Mutating a minibinder against a GAF domain-containing protein

The target is a GAF domain-containing protein from unclassified Deltaproteobacteria.

Target sequence: MRRQCFVAGEKMPNEACKEFVCAIMAVLADLTLTRERRGTGERLVAGLAAVMEGEAVGLYEVRPGTPPELVLRWVVGDPDRLKIPNEWTLEMSANSLTWVTEDWGTLTCFPISERRGQLSQILAISGQMEPDRQHMLVAALGVYAHHLWLFDESHHGELAPATSRCLKST

Starting binder: SPFDVDIDGDNVQRLYSYETPDPDDPDPNALNTPEAYIFRDEDGDIRALLRFRFADGEVMAAVLLLQ

All structures and binding outcomes here are computed rather than measured.

Q: With Ile38 to Val and Ala61 to Glu, is the binder predicted to become less sticky?

A: No, it is predicted to become stickier, and this variant becomes the parent. The binder shifts, and its smaller Val38 keeps the contact with target His146 while also reaching Leu159. Position 61 only grazes target Met25 either way. Valine may fit more snugly, but the mutations share the credit.

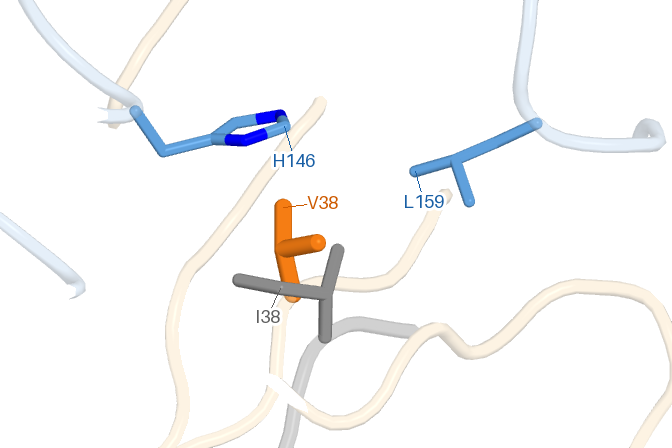
Ile38 to Val beside target His146 and Leu159, with the old side chain gray, the new one orange and target residues blue. The close-ups each come from a single predicted structure, whose polar contacts are dashed; some don't hold up in repeat predictions, and the text doesn't count them.

Q: Do Glu58 to Leu and Leu65 to Phe impair predicted binding?

A: Yes, severely, and no reliable pose emerges. In the parent, Glu58 forms a salt bridge with target Lys18, while Leu65 just brushes target Thr32. Leucine cannot pair with a positive charge, which may contribute.

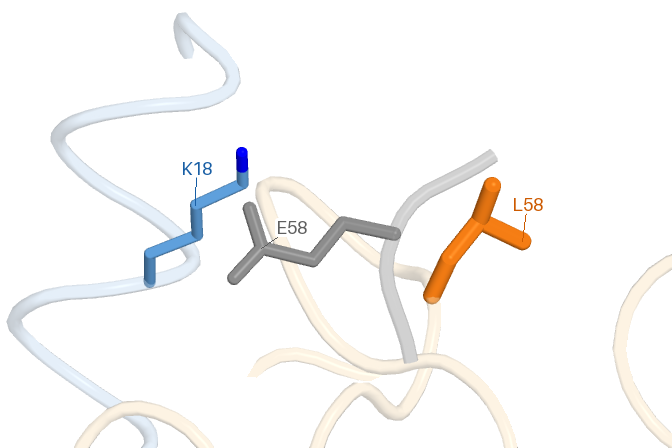
Glu58 to Leu near target Lys18, overlaid on the parent's pose.

Q: Would Arg40 to Trp and Phe54 to Asp disrupt modelled binding?

A: Yes, badly, leaving no trustworthy pose. Binder Arg40 only skims target Gly157 and Leu159, but Phe54 rests against target Cys17, Lys18 and Val21. A small, charged aspartate is probably a poor substitute for a ring on this largely nonpolar patch, though the tryptophan could also hurt.

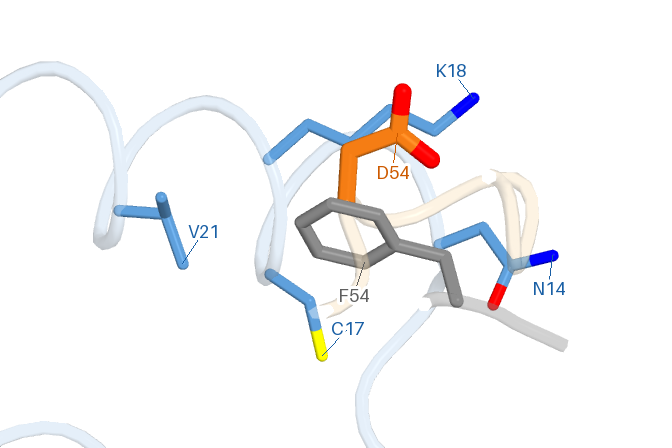
Phe54 to Asp near target Cys17, Lys18 and Val21, overlaid on the parent's pose.

Q: Is the binder improved by Asp10 to Asn and Gln13 to Leu?

A: It appears not; predicted binding is far worse. Binder position 10 has no stable contact either way. Gln13 grazed target Leu159, whereas Leu13 settles against target His146. The binder shifts and its Val38 loses Leu159, so the new hydrophobic contact may come at the expense of the existing fit.

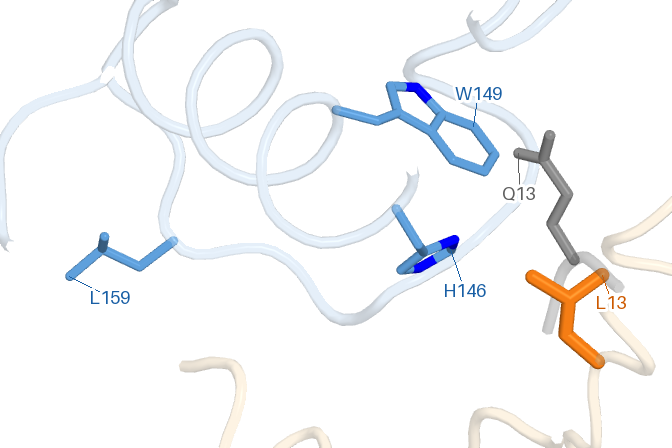
Gln13 to Leu near target His146, Trp149 and Leu159.

Q: Do Leu15 to Arg and Phe39 to Glu tend to improve or spoil predicted binding?

A: They spoil it considerably. Binder Leu15 lay against target Val143 and His146, and Phe39 brushed target Leu159; neither replacement holds a contact. As the binder moves, its Tyr16 also loses target Val138 and its Val38 loses Leu159. Putting a charge against that nonpolar stretch of helix is a plausible cause.

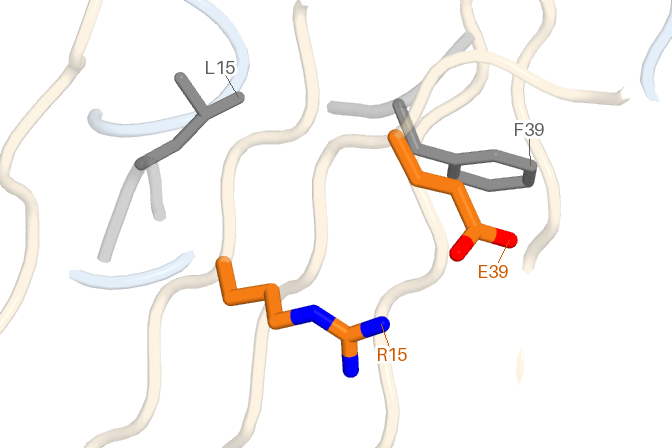
Leu15 to Arg and Phe39 to Glu, with the parent overlaid on the new pose and no target residue close enough to draw.

Q: With Glu42 to Asp and Glu58 to Lys, is the binder expected to lose stickiness?

A: Yes, it is expected to be much less sticky, with no dependable pose. Binder Glu42 had no lasting contact, while Lys58 would put a positive charge beside target Lys18. Both replacements of Glu58 have fared badly, suggesting that its salt bridge matters, although neither was tested alone.

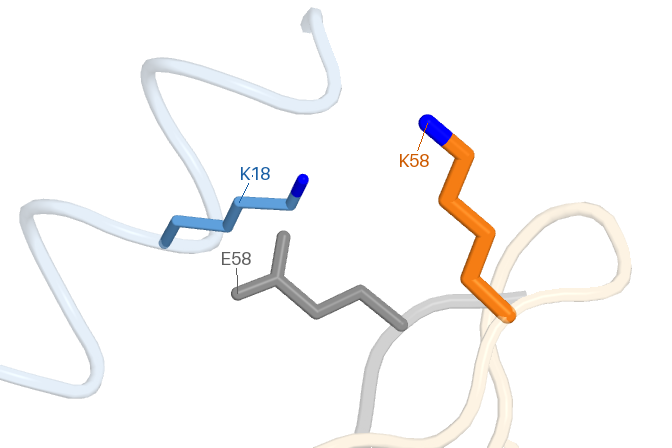
Glu58 to Lys near target Lys18, overlaid on the parent's pose.

Q: Do Leu50 to Gly and Phe52 to Gln impair binding in the model?

A: Yes, predicted binding is impaired. Binder Leu50 covered target Ala139 and Ala140, but glycine, with no side chain, only grazes target Met25. Phe52 spanned target Val21, Met25 and Met136; glutamine keeps just Val21. The shifted binder gains a backbone hydrogen bond from its Leu66 to target Arg35, apparently too little to offset the lost hydrophobic bulk.

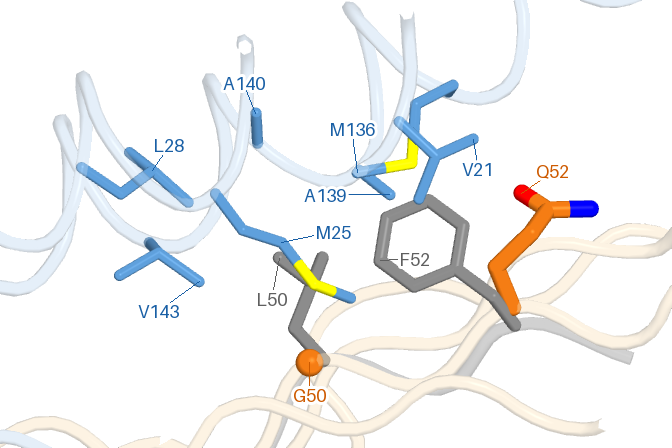
Leu50 to Gly and Phe52 to Gln facing target Val21, Met25, Met136, Ala139 and Ala140.

Q: Would Asp41 to Asn and Ala55 to Lys disrupt predicted binding?

A: Yes, severely, and the binder cannot be placed reliably. In the parent, Asp41 has no persistent contact and Ala55 merely brushes target Asn14. Both mutations make the binder less negative, but the contacts do not explain the result.

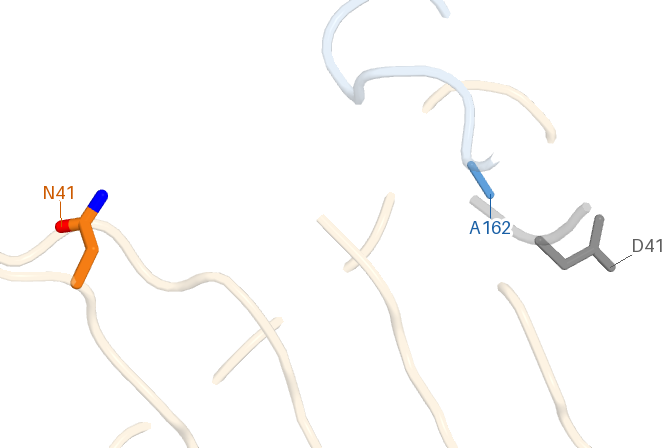
Asp41 to Asn near target Ala162, overlaid on the parent's pose.

Q: Is the binder improved by Phe39 to Gln and Ile46 to Ala?

A: It appears not; modelled binding worsens. Binder Ile46 sat against target Leu150 and Leu159, whereas the short alanine hardly reaches Leu150. Gln39 gives up a faint contact with Leu159. In the shifted pose, binder Arg40 meets Leu150, but Val38 loses Leu159. Thinner packing around these target leucines probably contributes.

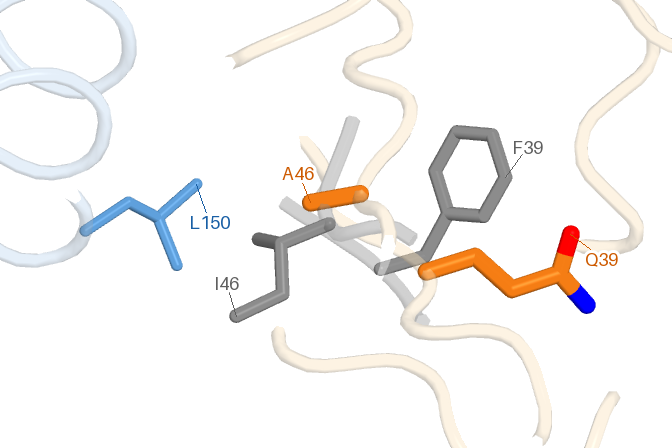
Ile46 to Ala and Phe39 to Gln with target Leu150, the parent overlaid on the new pose.

Q: Do Gln13 to Asn and Asn29 to Ser tend to help or spoil computed binding?

A: They tend to spoil it. The binder shifts, and its Asn13 sits more firmly against target Leu159 than glutamine did, while Ser29 loses a light touch on target Asp132. These small changes offer no clear explanation.

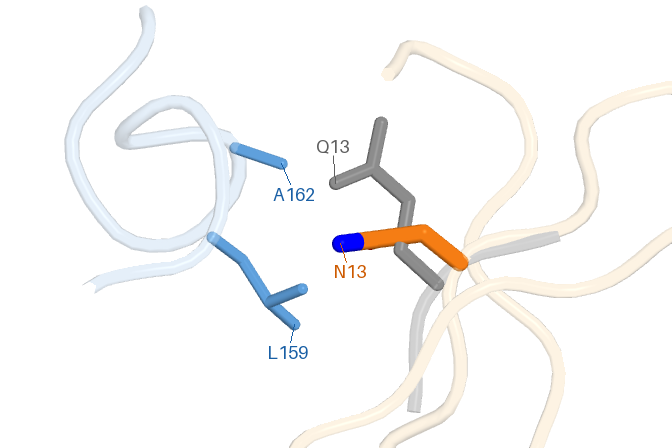
Gln13 to Asn near target Leu159 and Ala162, with the parent overlaid on the new pose.

Q: With Asn11 to Phe and Ile46 to Leu, does predicted stickiness fall?

A: Yes, sharply. Binder Asn11 skimmed target Leu159, but Phe11 finds no steady partner. Leu46 keeps target Leu150 and loses Leu159. The binder moves, bringing its Leu15 onto target Gly142 while its Val38 leaves Leu159 and its Leu66 leaves target Thr32.

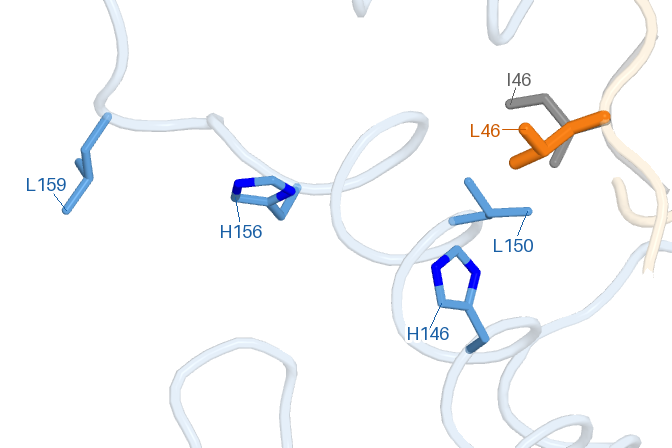
Ile46 to Leu among target His146, Leu150, His156 and Leu159.

Q: Do Asp41 to Met and Ile46 to Leu impair modelled binding?

A: Yes, greatly. Binder position 41 has no stable contact either way, and Leu46 again holds target Leu150 but not Leu159 in a shifted pose. Alanine lost Leu159 too, so isoleucine's shape, branched close to the backbone, may suit this strand position. Each test included another mutation, however, so the case is unproven.

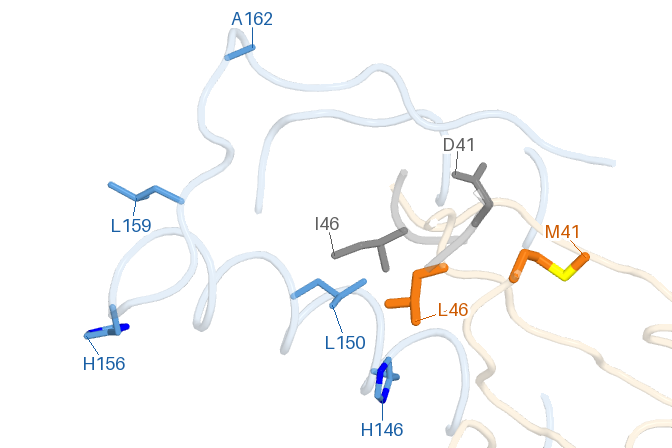
Ile46 to Leu and Asp41 to Met near target Leu150, Leu159 and Ala162.

Q: Would Arg40 to Lys and Asp56 to Tyr disrupt binding in the prediction?

A: Yes, predicted binding weakens. Binder Lys40 hydrogen-bonds to the backbone of target Gly157, which arginine only skimmed, and Phe54 gains target Asn14 as the pose shifts. But Tyr56 trades aspartate's salt bridge with target Lys18 for a glancing contact with target Pro13. The lost charge pair may outweigh the gains.

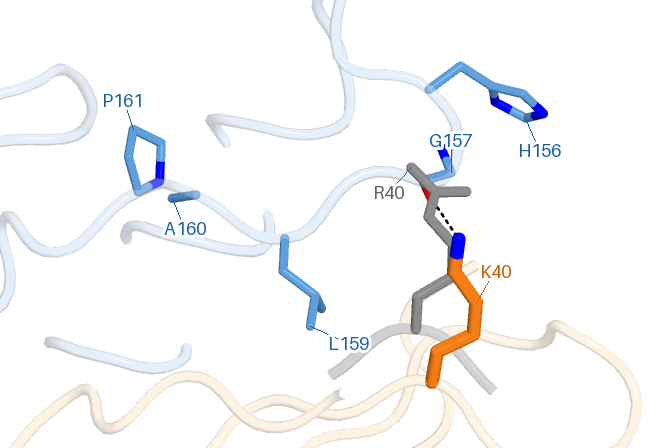
Arg40 to Lys near target His156, Gly157 and Leu159.

Q: Is the binder improved by Gln13 to Glu and Pro34 to Ala?

A: It appears so; predicted binding improves, and this variant becomes the parent, keeping Val38 and Glu61. Binder position 13 swaps a light touch on target Leu159 for one on target Arg116, whose positive charge may suit glutamate. Ala34 keeps target His135 but loses proline's contact with Met136.

The binder also resettles. Its Leu31 now leans on target Asp132 and makes a backbone hydrogen bond to it, and its Phe54 reaches Met136. Removing a rigid proline might let the nearby loop approach, but neither mutation was tested alone.

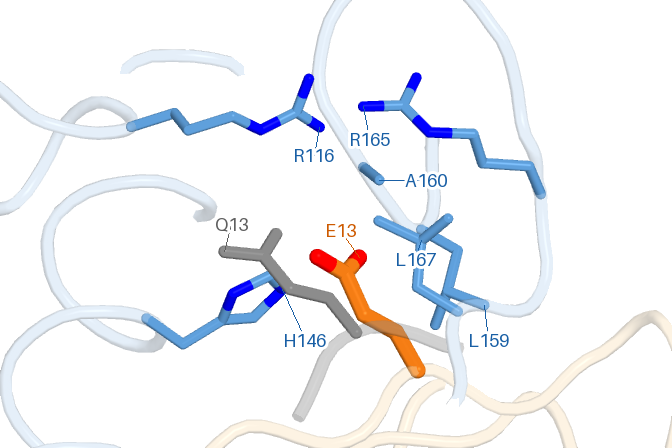
Gln13 to Glu near target Arg116, His146 and Leu159.

Q: Do Tyr18 to Phe and Asn29 to Ile tend to improve or spoil predicted binding?

A: They seem to do neither, so the parent stays. Binder Phe18 rests on target His135 just as tyrosine did, suggesting that the hydroxyl is dispensable. In the binder's loop, Ile29 exchanges asparagine's contact with target Asn14 for target Glu15 and Cys17.

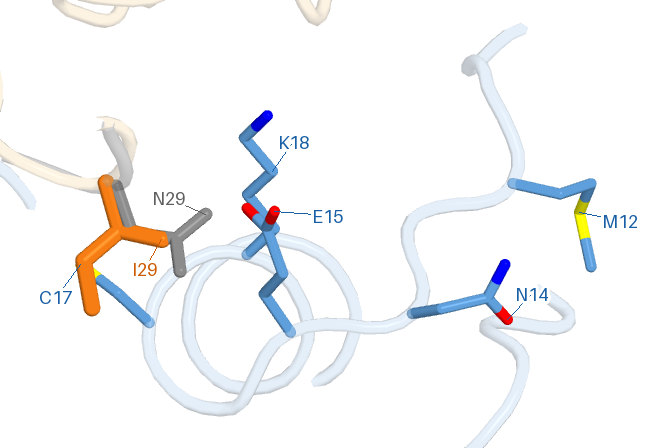
Asn29 to Ile near target Asn14, Glu15 and Cys17.

Q: With Val12 to Glu and Leu50 to Ile, does the modelled binder become less sticky?

A: No, it is predicted to be about equally sticky, and the parent stays. Binder position 12 moves from grazing target Leu167 to grazing Leu159. Ile50 keeps leucine's contacts with target Met25, Leu28, Ala139 and Ala140 but loses Val143, and binder Ala34 slips off target His135. Unlike glycine, isoleucine preserves the nonpolar bulk, which may explain the tolerance.

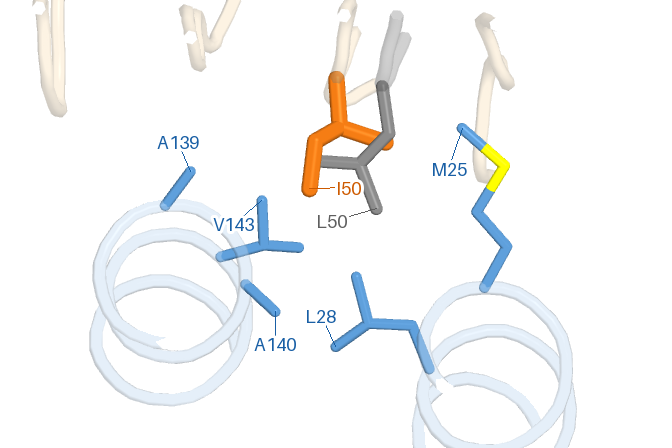
Leu50 to Ile among target Met25, Leu28, Ala139, Ala140 and Val143.

The best design carries Gln13 to Glu, Pro34 to Ala, Ile38 to Val and Ala61 to Glu. It is predicted to bind far better than the starting binder, with a confidently modelled interface.

Final binder: SPFDVDIDGDNVERLYSYETPDPDDPDPNALNTAEAYVFRDEDGDIRALLRFRFADGEVMEAVLLLQ

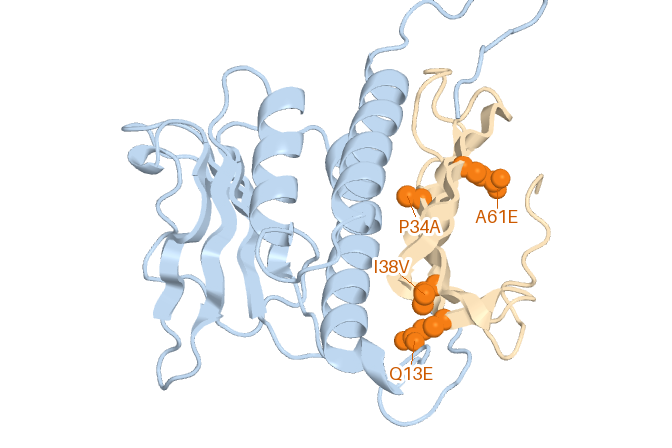
The final complex, with the target pale blue, the binder pale orange and the mutated side chains as orange spheres.

Against this target, the predictions favor a largely nonpolar sheet laid across its helices. Binder Leu50 and Phe52 cover the center, around target Val21, Met25, Leu28, Met136 and Ala139, and isoleucine seems acceptable at 50. Binder Phe54, Met60, Leu64 and Leu66 extend that surface. Leu15, Val38 and Ile46 meet the stretch containing target Val143, His146 and Leu150, with Ala36 and Ala48 supplying small side chains nearby.

At the edges, the predictions favor acidic binder residues at 56 and 58 for target Lys18. Target His135 takes a hydrogen bond from binder Tyr16 and an aromatic ring at 18, while the loop at binder Leu31 reaches target Asp132. Glu13 with Ala34, and Val38 with Glu61, are favored as pairs.

Since mutations always came in pairs, the warnings are tentative. The predictions argue against charges at binder positions 15 and 54, stripping hydrophobic bulk from 50 and 52, replacing Ile46 even with leucine, and removing either acid beside target Lys18.